User: A tyrosine stands out on a strand of my target, an outer membrane protein beta-barrel domain-containing protein from Bacteroidota.

The target sequence is: MKKLVIISILATFTLSGMAQKFSGGLYFSPTFNWMKPDVKQIEKDAMRTSFGFGLEGDFILTDNFVIASGLRFNNMGGSLKYLDTVPKFVTPDSTYKLNPGHVVKYKTQYVGIPIYIKGKTNEIGGIFYFMKAGVVPSFRYSAKGDVTVNSNDDIRDEVRGIYTSFELGGGIEYVLGGNTRVLAEIVYSNGLTDVTKTVLVGKTKTDKVVQNGIMLNVGILF

The starting nanobody is: QVQLVESGGGLVQPGGSLRLSCAASGFTSSIKVMAWFRQAPGKEREGVSWLHLDEDVETYVDSVKDRFTISRHNANNTVYLQMNMLKPEDTAIYYCAATTRENPKDKEEDFDYWGQGTQVTVSS

Co-folded model of the target and the binder:
């Protein structure tokens, strides 16, 4: 009996606290992605256009500063051209040998936990203008790729499970009424860590390739 | 309308090498993938190696990936399988196959054209 009362009180307090100093919402995220290699033996080939969505939780520090976090579900990737041989590009069923000049299209899916500091203006004509910056650890839950044209292989063994990015963005929150706002923002994501596990001929270590992108987020905050 | 003819099979001792050839004739311009399959006695036919002709990508199953090499001569209609370090378990009838599909799987039903097969026997 006492445990149920305590759990109920904690749940009530959590909801009350969120209403006072917390704003939540969800967004749709058209995204332009590319992979950027750090070596001359791998070239960026093409960007990938995709979509994502997310849940935003804003912890209001002051009228003008917010800690924004949440969960972000993004389809990421891009194309890489390998200028040296890839002796073994591994899939669960078989192993590819890629000759110089071959392009692989990466189609990866991540769950991110954004941690931003958001600075907002005062309300101007029903609009809050803002900028934000932060870091986003991202956890892969799917790795597919076109090793050959439209092959849609499982490439989990060639893609790392975690990467971290630095992100910078800005946009508006348009007031609809009460605490309800329409969110529109642009976010640039610059990967900080390697996302691939592919090893080129004559090497024993992977080469660094980072995941970059531009997200156009549209959503609703409450 | 595509014909495939294999050659190069035979008897070899363990650790030996053989080179199989597959000559394709007929209307070959639509062929996207050429492959080698094999069928050991009492077993199902299995894929060994694939060559994606337009992309020049070689695919190998794990059991052969460091020992066998698939290739073709220039842009001609002949595909080769160089088999090195042969083991008794490599004993099988080897078939050349071809398909117009971009992305066949390791299943024989994805291949439209088949050769007659060539016997490879590895025994001491």
């Amino acid at each position: 009996m006492k445990k149920l009362v305590i759990i109920s009180i904690l749940a009530t307090f959590t909801l009350s606290g969120m209403a006072q100093k917390f704003s939540g919402g969800l967004y749709f995220s058209p995204t332009f992605n590319w992979m950027k290699p750090d070596v001359k033996q791998i070239e960026k080939d093409a960007m990938r256009t995709s979509f994502g969505f997310g849940l935003e939780g804003d912890f209001i520090l002051t009228d003008n500063f917010v800690i924004a976090s949440g969960l972000r579900f993004n389809n990421m990737g891009g194309s890489l051209k390998y200028l040296d041989t890839v002796p073994k590009f591994v899939t669960p069923d078989s192993t590819y040998k890629l000759n110089p000049g071959h392009v692989v299209k990466y189609k990866t899916q991540y769950v991110g936990i954004p941690i931003y500091i958001k600075g907002k203006t005062n309300e101007i004509g029903g609009i809050f203008y803002f900028m934000k910056a932060g870091v986003v650890p991202s956890f892969r839950y799917s790795a597919k790729g076109d090793v050959t044209v439209n092959s849609n292989d499982d490439i989990r063994d060639e893609v790392r499970g975690i990467y971290t990015s630095f992100e910078l963005g800005g946009g508006i929150e348009y007031v609809l009424g009460g605490n309800t706002r329409v969110l529109a923002e642009i976010v640039y994501s610059n990967g900080l860590t390697d996302v691939t596990k592919t090893v080129l001929v004559g090497k024993t270590k992977t080469d660094k390739v980072v995941q970059n992108g531009i997200m156009l987020n549209v959503g609703i905050l409450f | 309308q595509v014909q495939l003819v294999e050659s190069g099979g035979g008897l070899v001792q363990p650790g030996g090498s053989l080179r199989l050839s597959c000559a394709a004739s007929g209307f070959t311009s639509s062929i996207k993938v050429m492959a080698w399959f094999r069928q050991a006695p009492g077993k199902e036919r299995e894929g060994v190696s694939w060559l994606h002709l337009d992309e020049d990508v070689e695919t190998y199953v794990d059991s052969v990936k460091d020992r066998f090499t698939i290739s073709r001569h220039n842009a001609n209609n002949t595909v080769y399988l160089q088999m090195n370090m042969l083991k008794p378990e490599d004993t099988a009838i080897y078939y050349c196959a071809a398909t117009t599909r971009e992305n066949p799987k390791d299943k024989e039903e994805d291949f439209d054209y088949w050769g007659q097969g060539t016997q490879v026997t590895v025994s001491s």

How does the binder meet that tyrosine?

Reply: Binder V57 and T59, in CDR2, rest against it at target Y96, while binder E58 and Y60 pair with the backbone of target K97 and T95. CDR3 reaches the target loop around V149. Numbering is sequential along each chain, with no antibody scheme. All structures and binding effects here are computed, not measured in a laboratory.

User: Each candidate mutates the parent, the best binder so far. Are D54->T, E55->Q, T100->L and P104->V together likely to make it stickier?

Reply: No, likely less sticky, and no reliable pose emerges. Of these binder residues, only E55 has steady contacts in the parent, lying against target T148 and V149 and hydrogen bonding to the V149 backbone. Losing its charge may matter, but the mutations cannot be separated.

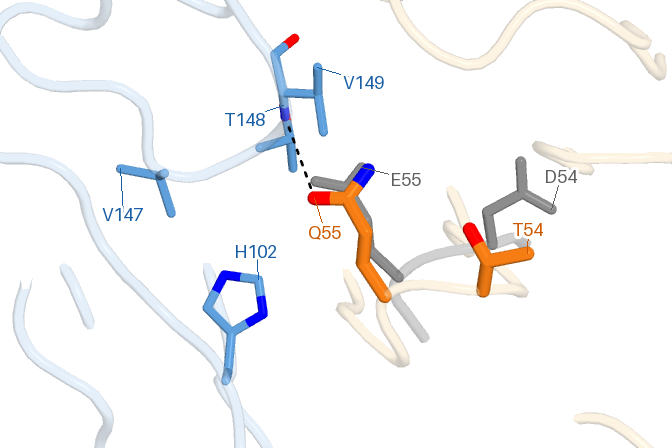
Binder E55->Q and D54->T near target H102, T148 and V149, with old side chains gray, new ones orange and target residues blue. These views use one predicted model apiece and draw its polar contacts as dashes; the text counts only contacts that most of the models share.

User: Is weaker binding expected with E55->R, T59->F and N103->G?

Reply: Yes, much weaker binding is predicted, again without a dependable pose. The mutations reverse the charge beside target V149, put a bulky ring beside target Y96, and remove the asparagine that hydrogen bonds to target T148, V149 and N150. The starting design remains the parent.

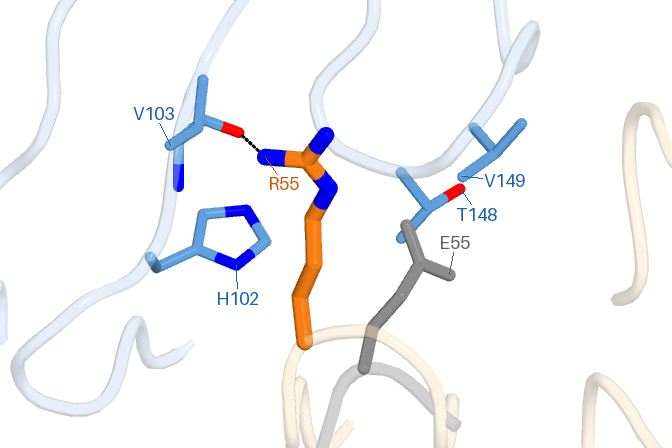
Binder E55->R near target H102, T148 and V149.

User: Is the interaction likely to be reinforced by T59->K alone?

Reply: Yes, likely greatly reinforced, and this becomes the parent. Threonine touches only target Y96, whereas lysine lies against both Y96 and S94, so its long, flexible chain plausibly covers more of the strand. In CDR3, binder N103 gives up its hydrogen bonds and K105 gains one to the target N150 backbone.

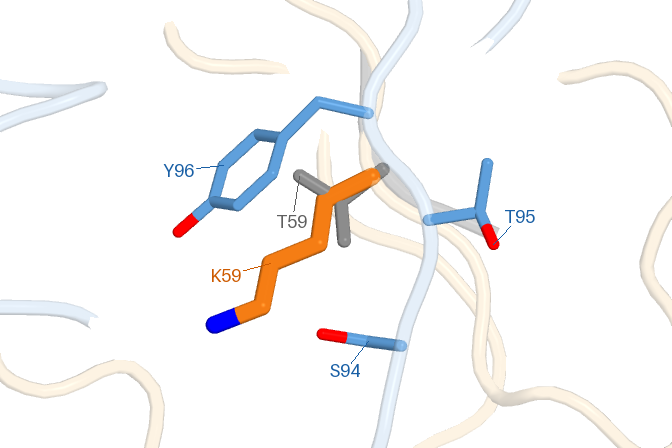
Binder T59->K beside target S94, T95 and Y96.

User: Is tighter or looser binding predicted after S29->G?

Reply: Neither, really, in the prediction, so the parent stays. This CDR1 position has no steady target contact as serine or glycine. A hydrogen bond appears between binder K59 and target Y96, without evident benefit.

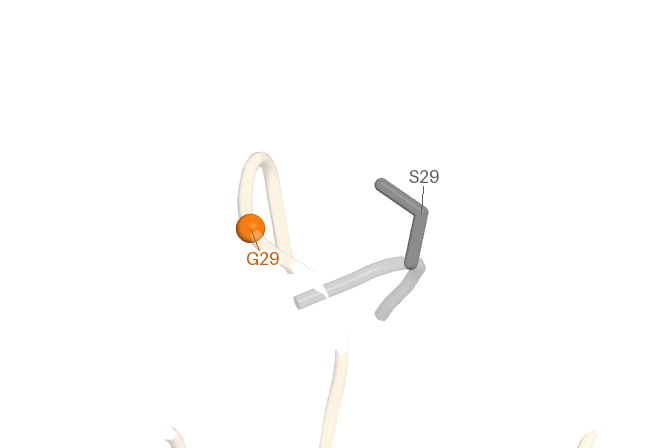
Binder S29->G, with the old binder laid onto the new pose and no target residue close enough to draw.

User: Are D56->E, V57->L, K59->R and N103->S likely to make the binder stickier?

Reply: No, likely less sticky, so they are dropped. Binder R59 adds hydrogen bonds to target S94 and Y96 and a salt bridge with D153. L57 keeps valine's neighbours, and S103 trades packing on target N150 for a bond to the V149 backbone. However, E56 retains only its backbone bond to target N99, and binder E55 loses its bond to V149. Those losses may outweigh the new polar contacts.

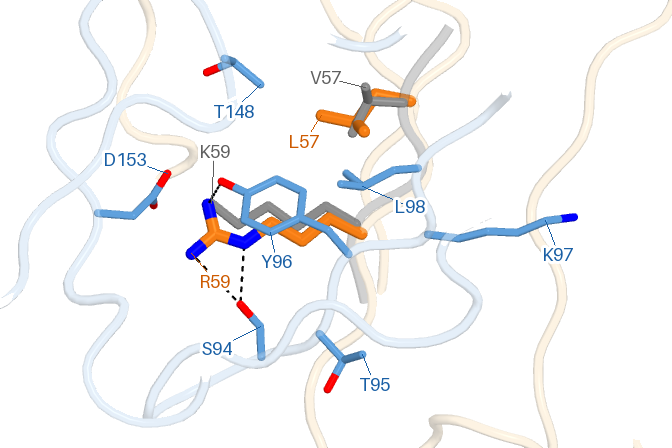
Binder V57->L and K59->R near target S94, Y96, L98, T148 and D153.

User: Is the variant with S29->G, N103->G and P104->H expected to bind less well than the parent?

Reply: No, better binding is predicted, and all three carry forward. Binder G103 gives up asparagine's packing on target N150 and just grazes V149. H104 brushes target V149 through S151, where proline has no steady contact, and framework D62 now rests on target D93. Since G29 stays out of contact and changes little alone, the gain may come from a more flexible CDR3.

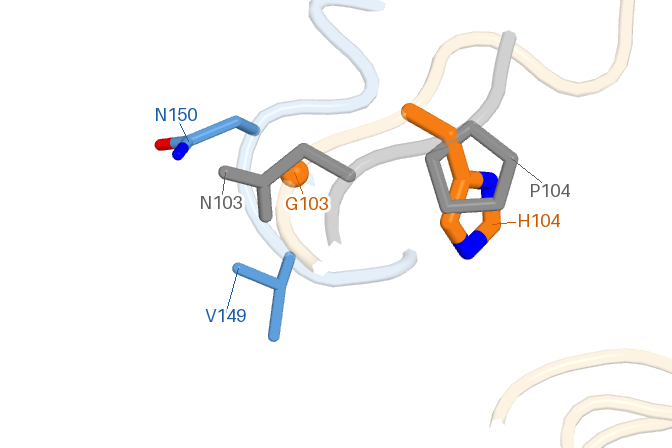
Binder N103->G and P104->H near target V149 and N150.

User: Is the interaction likely to be reinforced by E55->K, V57->A, G103->E and K105->G?

Reply: No, likely undermined, and the parent stands. Binder V57 nestles among target Y96, L98, H102 and T148, while alanine scarcely reaches its neighbours, which probably leaves that patch underfilled. Binder K55 and G105 lose the bonds to the target backbone at V149 and N150, respectively, and E103 finds no steady partner. New contacts, including binder K55 with target H102, apparently do not compensate.

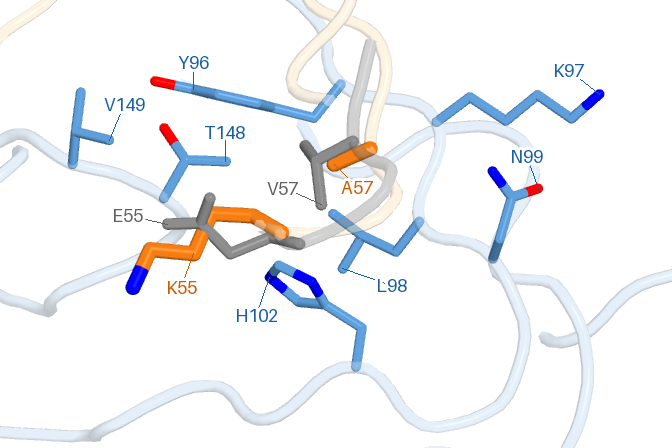
Binder V57->A and E55->K near target Y96, L98, H102, T148 and V149.

User: Tighter or looser in the prediction after K59->V?

Reply: Much looser is the prediction, so lysine stays. Valine still touches target Y96 but not S94, and binder D62 loses its contacts with target D93 and T95. Like the original threonine, valine is short and branched, which suggests that touching the tyrosine is not enough and reach matters.

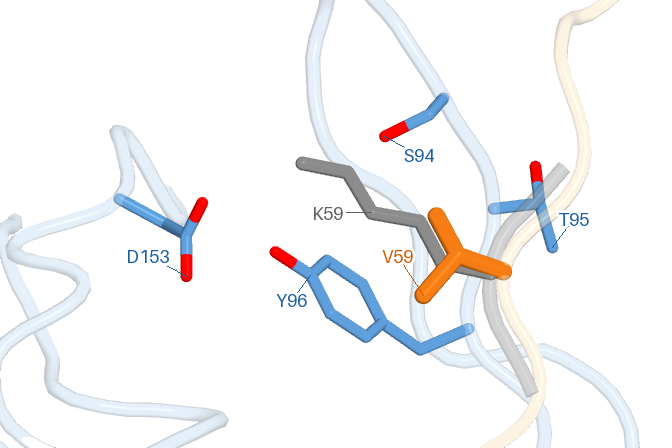
Binder K59->V near target S94, T95, Y96 and D153.

User: Are E55->Q, E58->Y and K105->L likely to make the binder stickier?

Reply: No, likely far less sticky, so none is kept. The pose changes: binder Q55 moves from target H102 and V149 to Y96 and K97, and L105 pairs with the target T148 backbone instead of bonding to N150. Binder Y58 only skims N150, having lost glutamate's salt bridge and backbone pairing with target K97. That pairing may help hold the strands in register.

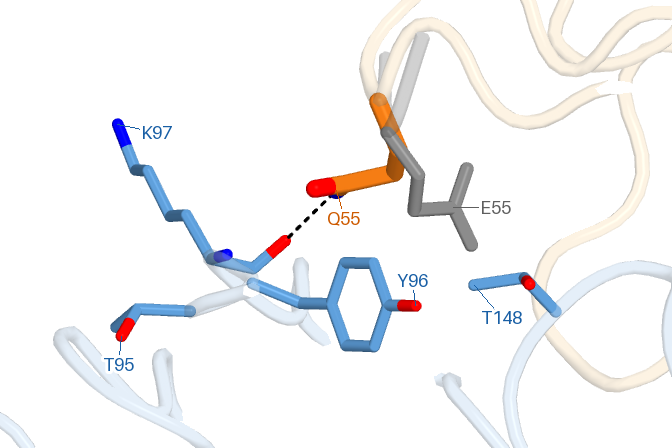
Binder E55->Q near target T95, Y96, K97 and T148, with the old binder laid onto the new pose.

User: Is poorer binding expected with S30->D, D106->N, K107->H and E108->D?

Reply: No, better binding is expected, making this the parent. None of these CDR1 and CDR3 positions steadily touches the target before or after, so direct contacts do not explain it. The effect may be indirect: binder E102 now lies against target V149, and binder K105 bonds to the target S151 backbone.

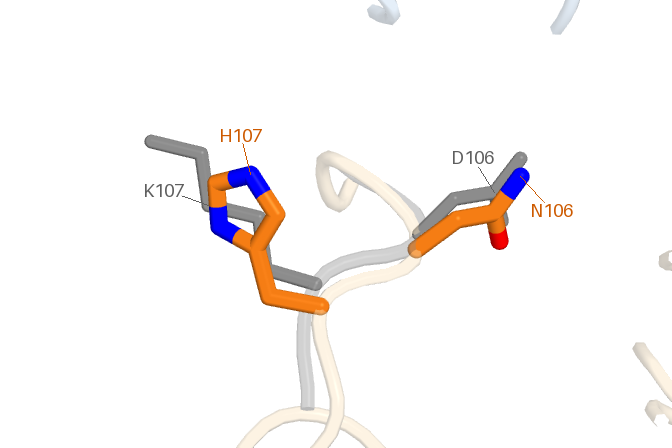
Binder D106->N and K107->H, with no target residue close enough to draw.

User: Is the interaction likely to be reinforced by D56->G, V57->F and G103->D?

Reply: No, likely severely undermined, with no trustworthy pose, so the parent is unchanged. Glycine removes the side chain that grips target N99, phenylalanine may be too large for valine's place between target Y96 and T148, and aspartate adds charge near target V149. Any of these could contribute.

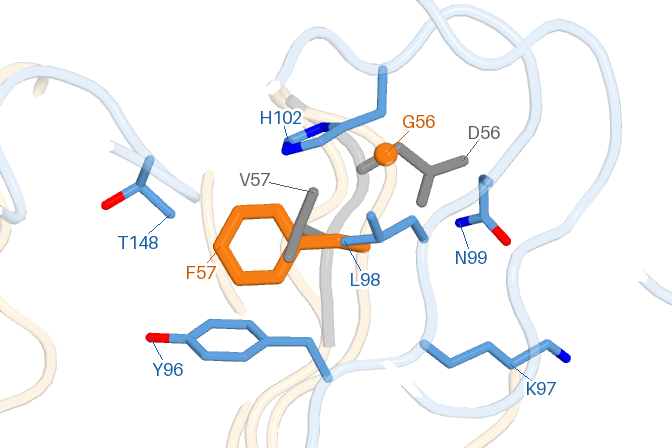
Binder V57->F and D56->G near target Y96, L98, N99, H102 and T148.

User: Is the modelled binding tighter or looser after E55->P, D56->N and T99->S?

Reply: Looser is the prediction, and they are set aside. Binder P55 still touches target H102 but loses T148 and the bond to V149, as proline has no polar side chain to offer. Binder N56 keeps only its backbone bond to target N99, despite resembling aspartate in shape. Binder position 99 has no steady contact either way.

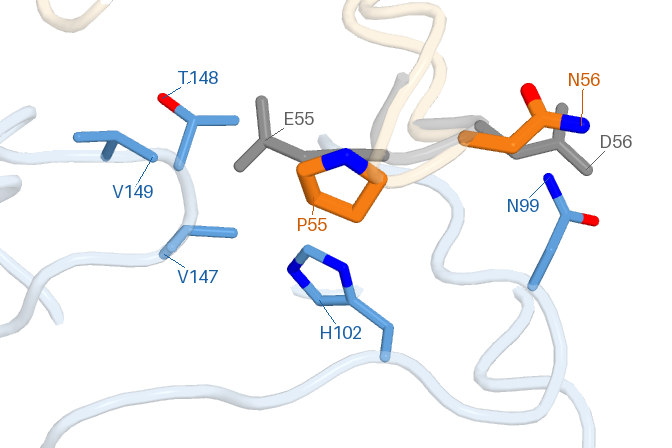
Binder E55->P and D56->N near target N99, H102, T148 and V149.

User: Is K105->Q likely to make the binder stickier?

Reply: No, likely less sticky, so lysine is retained. Its bond to the target S151 backbone disappears, glutamine makes no steady contact, and binder E102 leaves target V149. Lysine's long, charged side chain probably suits a backbone carbonyl and helps tether CDR3.

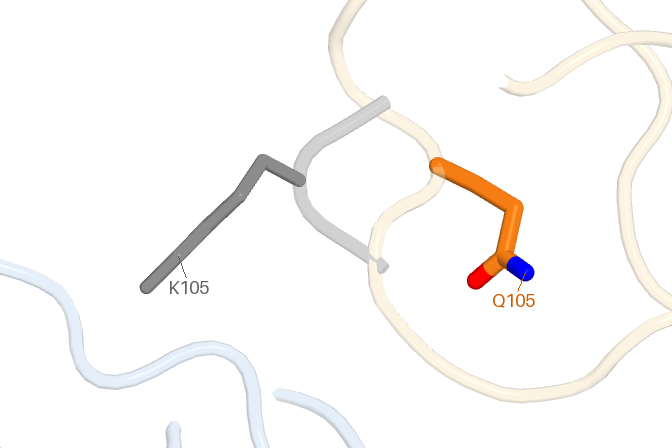
Binder K105->Q, with the old binder laid onto the new pose and no target residue close enough to draw.

User: Is weaker binding predicted with E55->D, D56->W and E58->D?

Reply: Yes, far weaker binding is expected, and the pose becomes uncertain. The aspartates keep their charge but may fall short of target V149 and K97, which the glutamates reach. Tryptophan also puts a large ring where aspartate fits target N99, so the cause is unresolved.

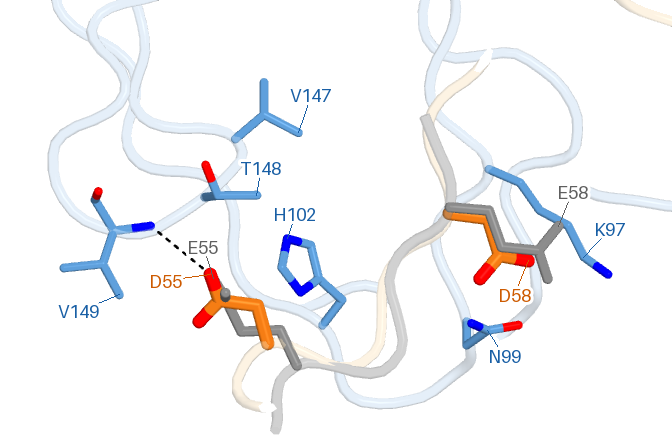
Binder E58->D and E55->D near target K97, H102, T148 and V149.

User: Which design comes out best overall?

Reply: The one combining S29->G, S30->D, T59->K, N103->G, P104->H, D106->N, K107->H and E108->D. It is predicted to bind far better than the start, with a confidently modelled interface.

Its sequence is: QVQLVESGGGLVQPGGSLRLSCAASGFTGDIKVMAWFRQAPGKEREGVSWLHLDEDVEKYVDSVKDRFTISRHNANNTVYLQMNMLKPEDTAIYYCAATTREGHKNHDEDFDYWGQGTQVTVSS

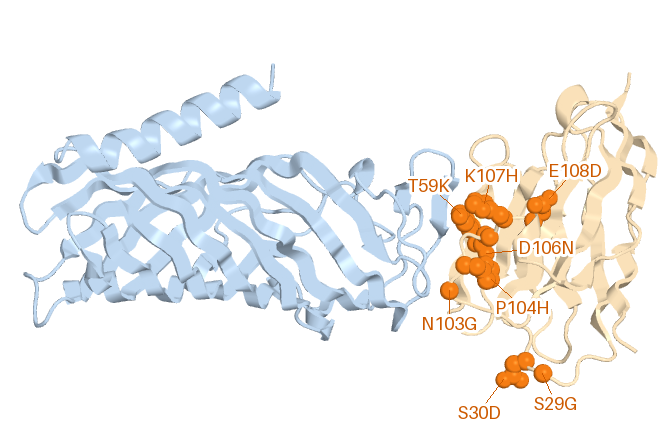
The whole final complex, with the target pale blue, the binder pale orange and side chains that differ from the start as orange spheres.

User: What does this target want from a binder?

Reply: The predictions favor a binder running alongside the target's Y96 strand, with binder E58, Y60 and D62 pairing with the backbone of target K97, T95 and D93, and binder D66 forming a salt bridge with target K88. The clearest side-chain preferences are lysine at binder 59, spanning target S94 and Y96, and lysine at binder 105, reaching the target loop backbone.

They also favor a compact hydrophobic valine at binder 57 and acidic residues of the original lengths: E55 toward target V149, D56 at target N99 and E58 at target K97. That evidence is softer, since these positions only change in combination. Avoid short, branched residues at binder 59, and be wary of losing K105, resizing V57 or replacing those acids, even conservatively.